Engineer: An arginine juts from a helix of the regulatory protein ArsR, within reach of both chains of an antibody Fv.

The target is: MEQVNAILALAALAQSTRLETFRLLVRHEPDGLPAGDIARALAVPHNTMSTHLNILARAGLVSSERRSRLIVYRADVSRLRDLTLFLVQDCCGGNADLCAPLVEALNPCRSSEKVAP

The starting Fv is: VH: EVQLVQSGAEVKKPGASVKVSCKASGYTFNAHIMHWVRQAPGQGLEWIGGIRPEYGNAKYRRKFQGRVTMTADTSTSTVYMELSSLRSEDTAVYYCTRLASSFFDYFLDYWGQGTLVTVSS VL: DVQVTQSPSSLSASVGDRVTITCRSSQSISEYYGLVDLSWYLHKPGKAPQLLIYGVSRRASGVPDRFSGSGSGTDFTLTISSLQPEDFATYYCLQDDLGTLTFGQGTKVEIK

Backbone model:
Amino acid sequence: MEQVNAILALAALAQSTRLETFRLLVRHEPDGLPAGDIARALAVPHNTMSTHLNILARAGLVSSERRSRLIVYRADVSRLRDLTLFLVQDCCGGNADLCAPLVEALNPCRSSEKVAP
Amino acid sequence: EVQLVQSGAEVKKPGASVKVSCKASGYTFNAHIMHWVRQAPGQGLEWIGGIRPEYGNAKYRRKFQGRVTMTADTSTSTVYMELSSLRSEDTAVYYCTRLASSFFDYFLDYWGQGTLVTVSS
Amino acid sequence: DVQVTQSPSSLSASVGDRVTITCRSSQSISEYYGLVDLSWYLHKPGKAPQLLIYGVSRRASGVPDRFSGSGSGTDFTLTISSLQPEDFATYYCLQDDLGTLTFGQGTKVEIK
């Protein structure tokens, strides 16, 4: 991931409604949600929601698909993964002790297992 | 400390309106949707609607659409629910309650003390 | 839209009994990693409702271990493993469907 794309993604997530929208869409993978449903779920005005979804889409964090009369949005979880890798990619080159705990903490699938800590 | 403090009990006649207030403290008021839930005598809990104070945008259960209006005053951290064209069936305790989240889960973590609205001739 | 049915509508039990309350939704909630917007509340006369369980199975702060939640898809369960005198209350499940909230009808638990 190039630095310009990382900055764009961070800027897109640096707003409460957009962050909440992205998290809601991650939760609704793989089906996604129409913009009207997102706006209703978050109690956000429709025109405001459309602006936020456009910002997220330009950052590559969501994608849209026309289904009949609806535009359905989905989170691009791989973009978030690429951003996370971009942020931590230099740790191993200069500070391996910092890198290992951070990488382990970023594994949500491990935290969802029934293994006691 | 999160607290939701509601206005006092009200007695109204059929056809009147009632406006219940809910003053919030101890958290970032704009960060949470505030919901309204009621319980009529002998009945269960019933959701009325909710408002996001940041935008002043509200959503209502279809049953109440056209009779309910929710507003927020961010300067006083207060949410209002106004129910018009009151009927005897609207006699209930009305609660405000805060929507919270943890991970991806949504829930109602804090509740006001309730406001009894009585509609009688 | 979504209908939520609780059963039983009421029950009587003794202190120490295991109590099970079920909640069934007419519409399946998101199945991704088992994430579901279903929560359980306790309501005593003259008191505000109180959160017990959220995210199907997570206990809210200060809720005793005897309360547990489980389920997936359309079927969910609240269990009280050893009923205590203070557990006399009406219990409600709540489904959050994209910001539309639907309560079950309630289950009144009476203790002898």

Analyst: That is Arg27. Target residues have no prefix, H: and L: mark the heavy and light chains, and numbering is sequential along each chain. All structures and outcomes come from comparing computed models of the interface, with nothing measured.

Engineer: What does L:G99V do? That CDR-L3 glycine only grazes Ala41.

Analyst: The mutant ranks worse, so glycine stays. Valine finds no lasting contact, and its branched, nonpolar side chain may suit this loop poorly.

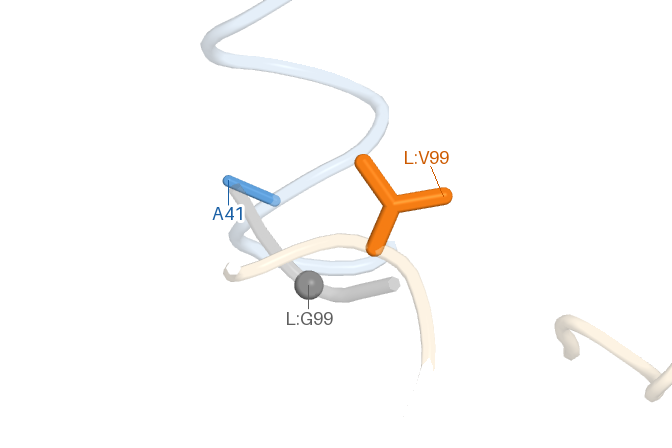
L:G99V beside Ala41, with the old residue gray, the new one orange and the target blue. These views use one predicted model apiece and draw its polar contacts as dashes; some don't hold up in repeat predictions, and the text doesn't count them.

Engineer: And L:Y33V, replacing a CDR-L1 tyrosine with no regular partner on the target?

Analyst: It ranks about level and is not kept. Valine's backbone hydrogen-bonds to Asp31, while L:Asp37 stops packing against Arg27, so gain and loss may cancel.

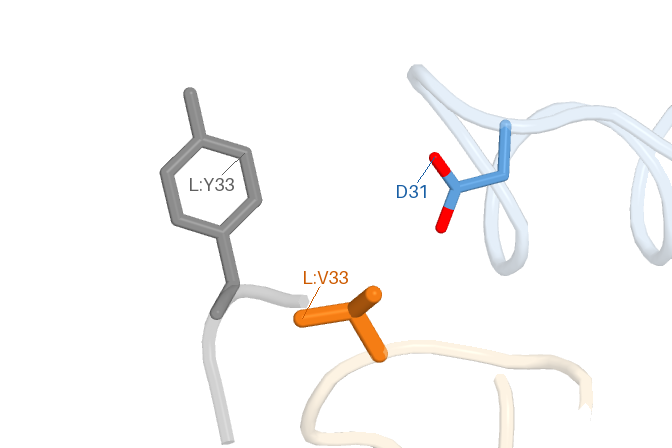
L:Y33V near Asp31, with the old binder laid onto the new pose.

Engineer: What about H:A31L with L:E31Y? Neither original residue, in CDR-H1 or CDR-L1, holds the target steadily.

Analyst: Predicted affinity increases, and both changes enter the baseline. The leucine merely brushes Ser16 and the tyrosine has no stable contact, so the contacts explain little, and neither change can take the credit alone.

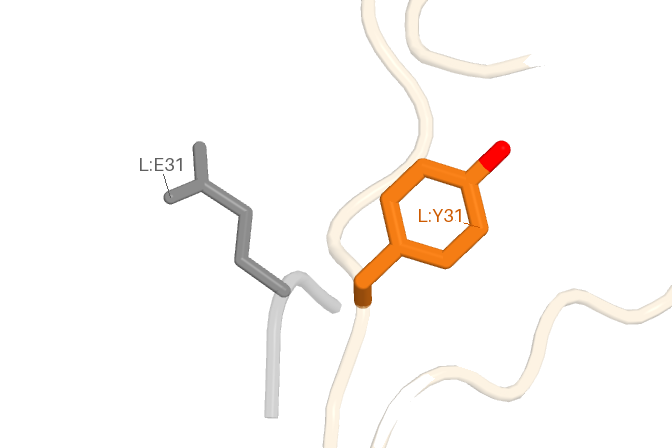
L:E31Y, with no target residue close enough to draw.

Engineer: How does L:Y54Q fare with L:G99S? The framework tyrosine has no consistent contact, and the glycine still skims Ala41.

Analyst: The ranking hardly moves, and the baseline stands. Glutamine stays unengaged, while serine hydrogen-bonds to Arg40 through both backbone and side chain. A small polar residue seems easier to accommodate here than valine, though the new bonds bring no net gain.

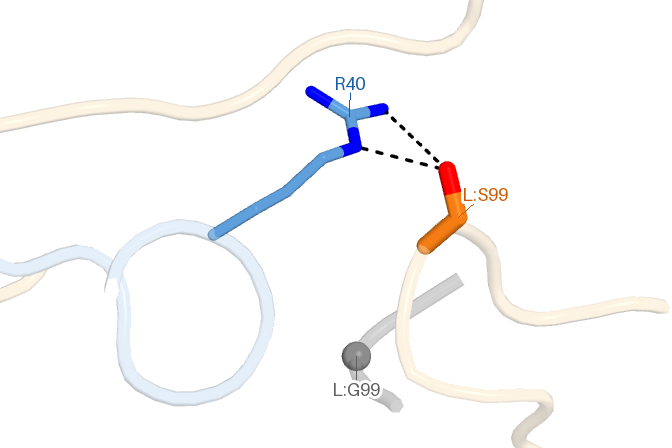
L:G99S beside Arg40, with the old binder laid onto the new pose.

Engineer: In CDR-H2, H:Tyr55 hydrogen-bonds to Thr17 and His52 and rests against Val44, Pro45 and Thr48. What happens with H:Y55I?

Analyst: Predicted affinity decreases sharply, so tyrosine remains. Of those partners, isoleucine keeps only Val44, and H:Glu54 also loses its bond to Gln15. Isoleucine probably cannot span this patch, having neither the broad ring nor the hydroxyl.

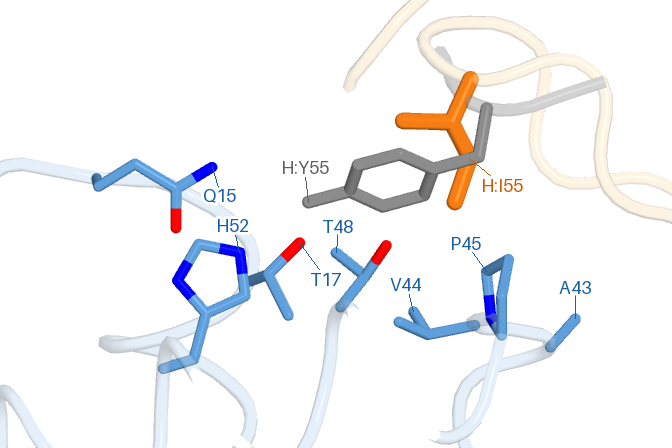
H:Y55I among Thr17, Val44, Pro45, Thr48 and His52.

Engineer: Suppose the ring against Val44, Pro45 and Thr48 stays, with H:Y55F, and the unengaged framework tyrosine changes through L:Y54D?

Analyst: This ranks far worse and is dropped. Phenylalanine preserves that packing but cannot bond to Thr17 or His52, and H:Glu54 lets go of Gln15 and Ser16. The missing hydroxyl is the likeliest cause, although the aspartate, with no firm contact, could act through its charge.

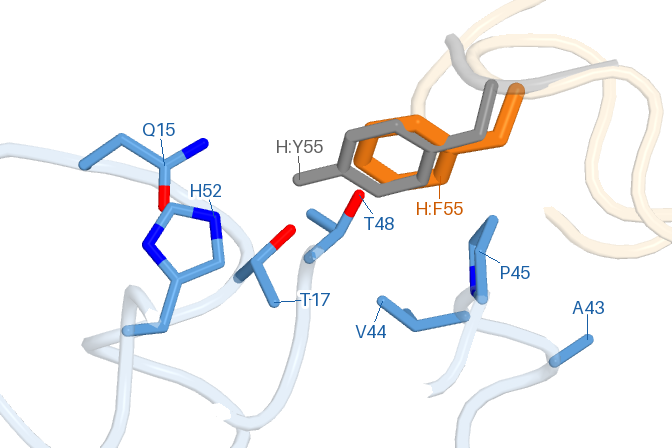
H:Y55F with Thr17, Val44, Pro45, Thr48 and His52.

Engineer: What of H:N57W with L:D37E? The CDR-H2 asparagine bonds to the backbone of Ala43 and lies against Ala43 and Pro45. The CDR-L1 aspartate forms a salt bridge with Arg27.

Analyst: The pair ranks worse, and neither is kept. Glutamate preserves the bridge and packs against Arg27. Tryptophan adds Val44 but gives up the backbone bond, which may be worth more than the extra surface.

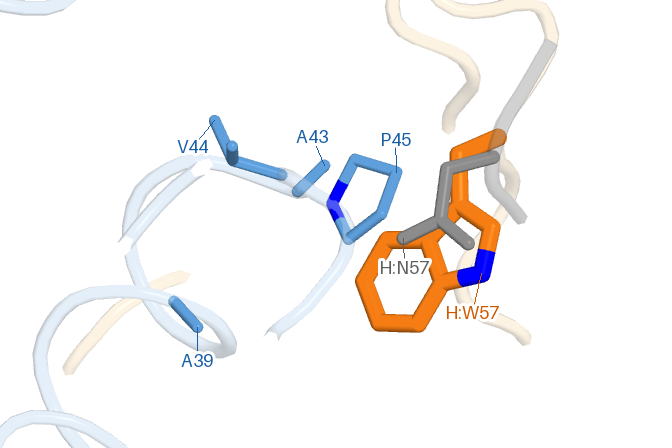
H:N57W beside Ala43, Val44 and Pro45.

Engineer: And H:N57L, replacing that same partner of Ala43, together with L:L98F? The CDR-L3 leucine touches Leu33 and Ala41, and its backbone bonds to Arg40.

Analyst: Predicted affinity decreases, leaving the baseline intact. Like tryptophan, H:Leu57 gains Val44 and loses the bond. Phenylalanine spreads across His28, Leu33, Asp37, Arg40 and Ala41, while H:Ile33 slips off Leu42. The lost asparagine bond is a plausible common cause, though neither mutant isolates it.

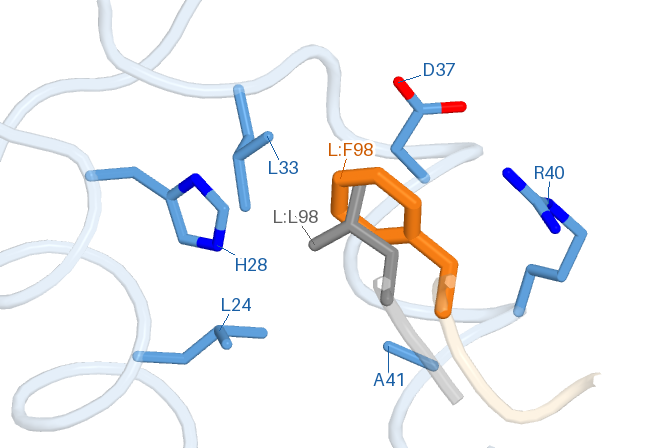
L:L98F among His28, Leu33, Asp37, Arg40 and Ala41.

Engineer: H:Arg52 in CDR-H2 forms a salt bridge with Glu20, bonds to the Leu42 backbone and touches Ala43. What if H:R52N comes with L:L98I, at the leucine against Leu33 and Ala41?

Analyst: That mutant ranks better and becomes the baseline. Asparagine gives up the bridge but retains the Leu42 and Ala43 contacts, suggesting that a short neutral donor is enough. Isoleucine shifts its packing to Asp37 and Arg40 and keeps the backbone bond. Either change could supply the gain.

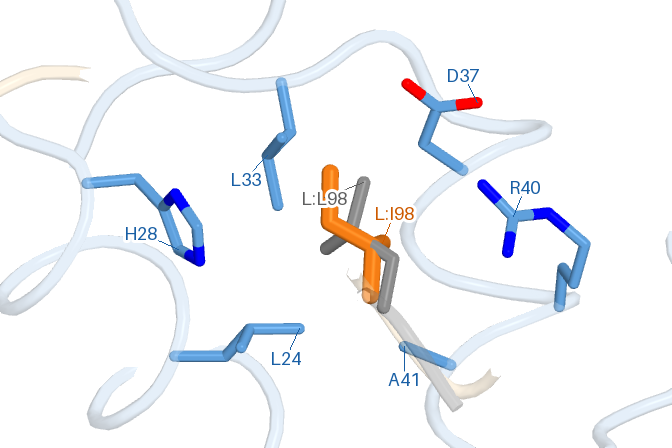
L:L98I with Leu33, Asp37, Arg40 and Ala41.

Engineer: How about H:N30A with H:N52D? The first asparagine has no settled contact, and the second holds Leu42 and Ala43.

Analyst: It ranks far worse and is discarded. The model cannot place this Fv reliably, so its contacts are unknown. Aspartate's side chain cannot donate a hydrogen bond to a backbone carbonyl and might repel Glu20, but the alanine may contribute too.

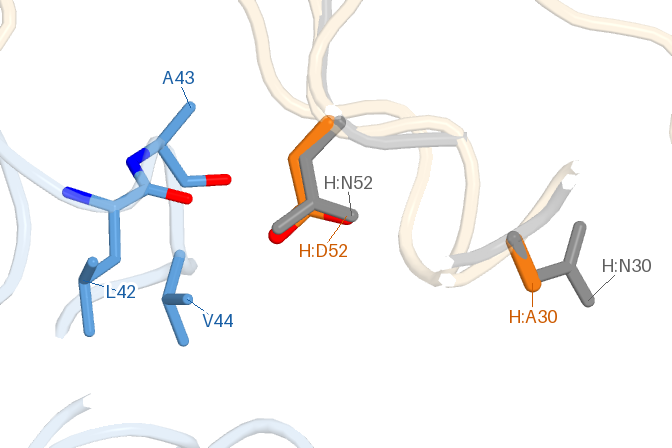
H:N52D and H:N30A laid onto the earlier design's pose, with Leu42, Ala43 and Val44.

Engineer: What follows from H:L31H with L:Y33N? The leucine brushes Ser16, and the tyrosine now lightly touches His28 and Val115.

Analyst: Modelled affinity decreases, so both are set aside. Histidine settles against Ser16, and asparagine only skirts Arg27 and Glu29. These contacts offer no clear reason for the loss.

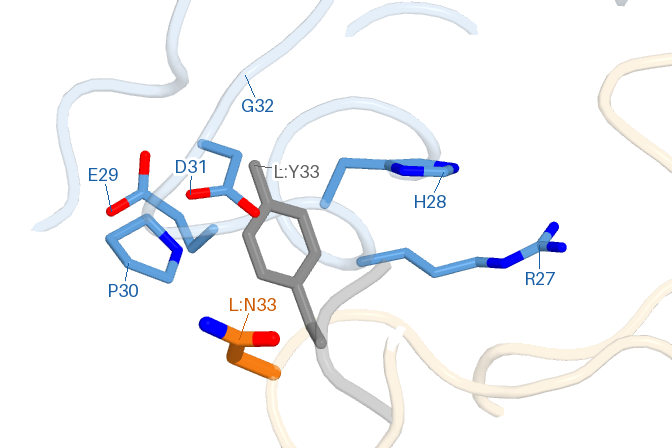
L:Y33N near Arg27, His28 and Glu29.

Engineer: In CDR-H3, H:Phe104 leans on Arg23 and Arg27, with a backbone bond to Arg27. What does H:F104W do?

Analyst: Predicted affinity is essentially unchanged, and phenylalanine stays. Tryptophan keeps the bond and packs against Val26 instead, so either aromatic seems acceptable.

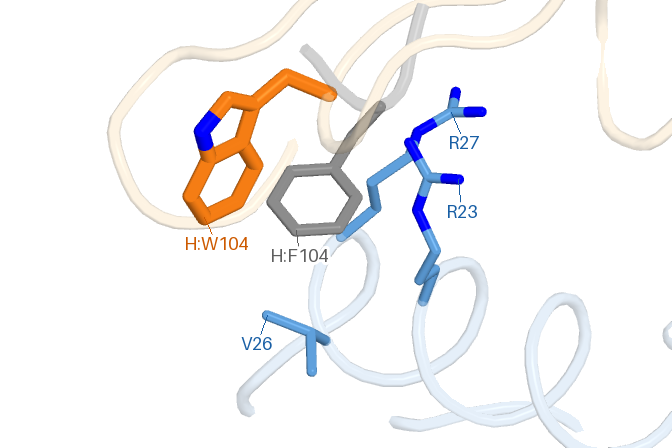
H:F104W beside Arg23, Val26 and Arg27.

Engineer: And H:D105G next door, where the aspartate makes only glancing contact with Arg27?

Analyst: It ranks better and joins the baseline. Glycine itself hardly touches Arg27, but H:Ser101 gains a bond to Glu20, H:Phe103 meets Val26 and H:Tyr106 meets Leu24, while H:Phe104 loses its backbone bond. Glycine's flexibility probably lets the loop settle more closely along the helix.

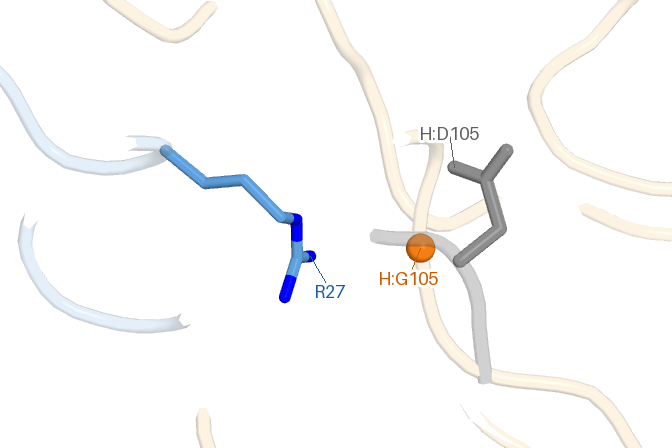
H:D105G near Arg27.

Engineer: What about H:N52R with H:Y106F? The asparagine holds Leu42 and Ala43, while the CDR-H3 tyrosine bonds to Glu20 and packs against Glu20, Leu24 and Arg27.

Analyst: Together they rank worse, and the baseline holds. Arginine regains its salt bridge, but phenylalanine keeps only Leu24 and Arg27. H:Ser101 also loses Glu20, and H:Phe103 loses Val26. Glu20 may be better served by the two hydroxyls than by arginine, though the changes are not separated.

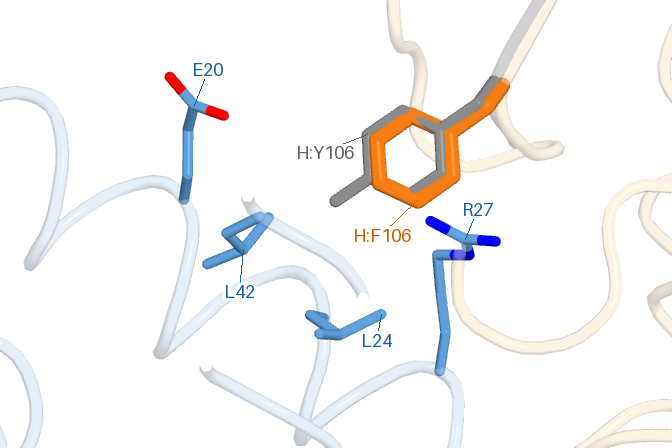
H:Y106F with Glu20, Leu24, Arg27 and Leu42.

Engineer: Which design comes out best overall?

Analyst: The one carrying H:A31L, H:R52N, H:D105G, L:E31Y and L:L98I. It ranks far better than the start, and its interface is predicted with confidence.

Its sequence is: VH: EVQLVQSGAEVKKPGASVKVSCKASGYTFNLHIMHWVRQAPGQGLEWIGGINPEYGNAKYRRKFQGRVTMTADTSTSTVYMELSSLRSEDTAVYYCTRLASSFFGYFLDYWGQGTLVTVSS VL: DVQVTQSPSSLSASVGDRVTITCRSSQSISYYYGLVDLSWYLHKPGKAPQLLIYGVSRRASGVPDRFSGSGSGTDFTLTISSLQPEDFATYYCLQDDIGTLTFGQGTKVEIK

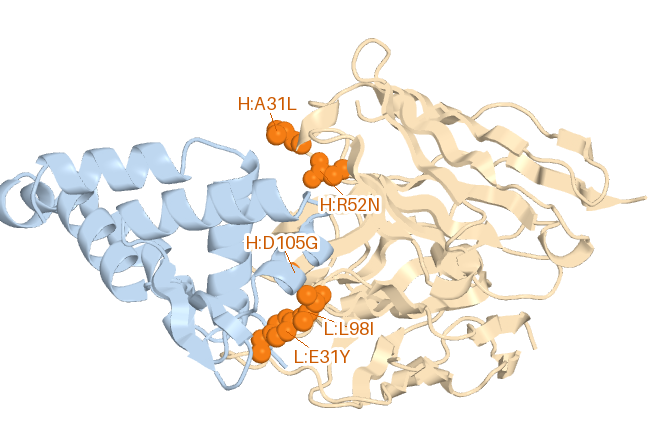
The whole final complex, with the target pale blue, the binder pale orange and side chains that differ from the start as orange spheres.

Engineer: So what does this target want from a binder?

Analyst: The predictions favor well-placed hydrogen bonds backed by packing. H:Tyr55 is the clearest case, with its ring against Val44, Pro45 and Thr48 and its hydroxyl reaching Thr17 and His52. The target backbone from Arg40 to Ala43 takes donors, supplied by H:Asn52, H:Asn57 and H:Lys59.

Along the helix bearing Arg27, the models favor hydroxyls from H:Ser101 and H:Tyr106 at Glu20, aromatic packing from H:Phe103 and H:Tyr106, and a flexible H:Gly105. In the best design, L:Tyr31 covers Arg27 and His28, L:Tyr32 lies along Glu29 and Pro30, and aliphatic L:Ile98 meets His28, Asp37 and Arg40.

The predictions argue against replacing H:Tyr55 or putting valine in place of L:Gly99. Less firmly, because those changes come in pairs, they disfavor aspartate in place of H:Asn52, bulky hydrophobic residues in place of H:Asn57, and removing the hydroxyl of H:Tyr106.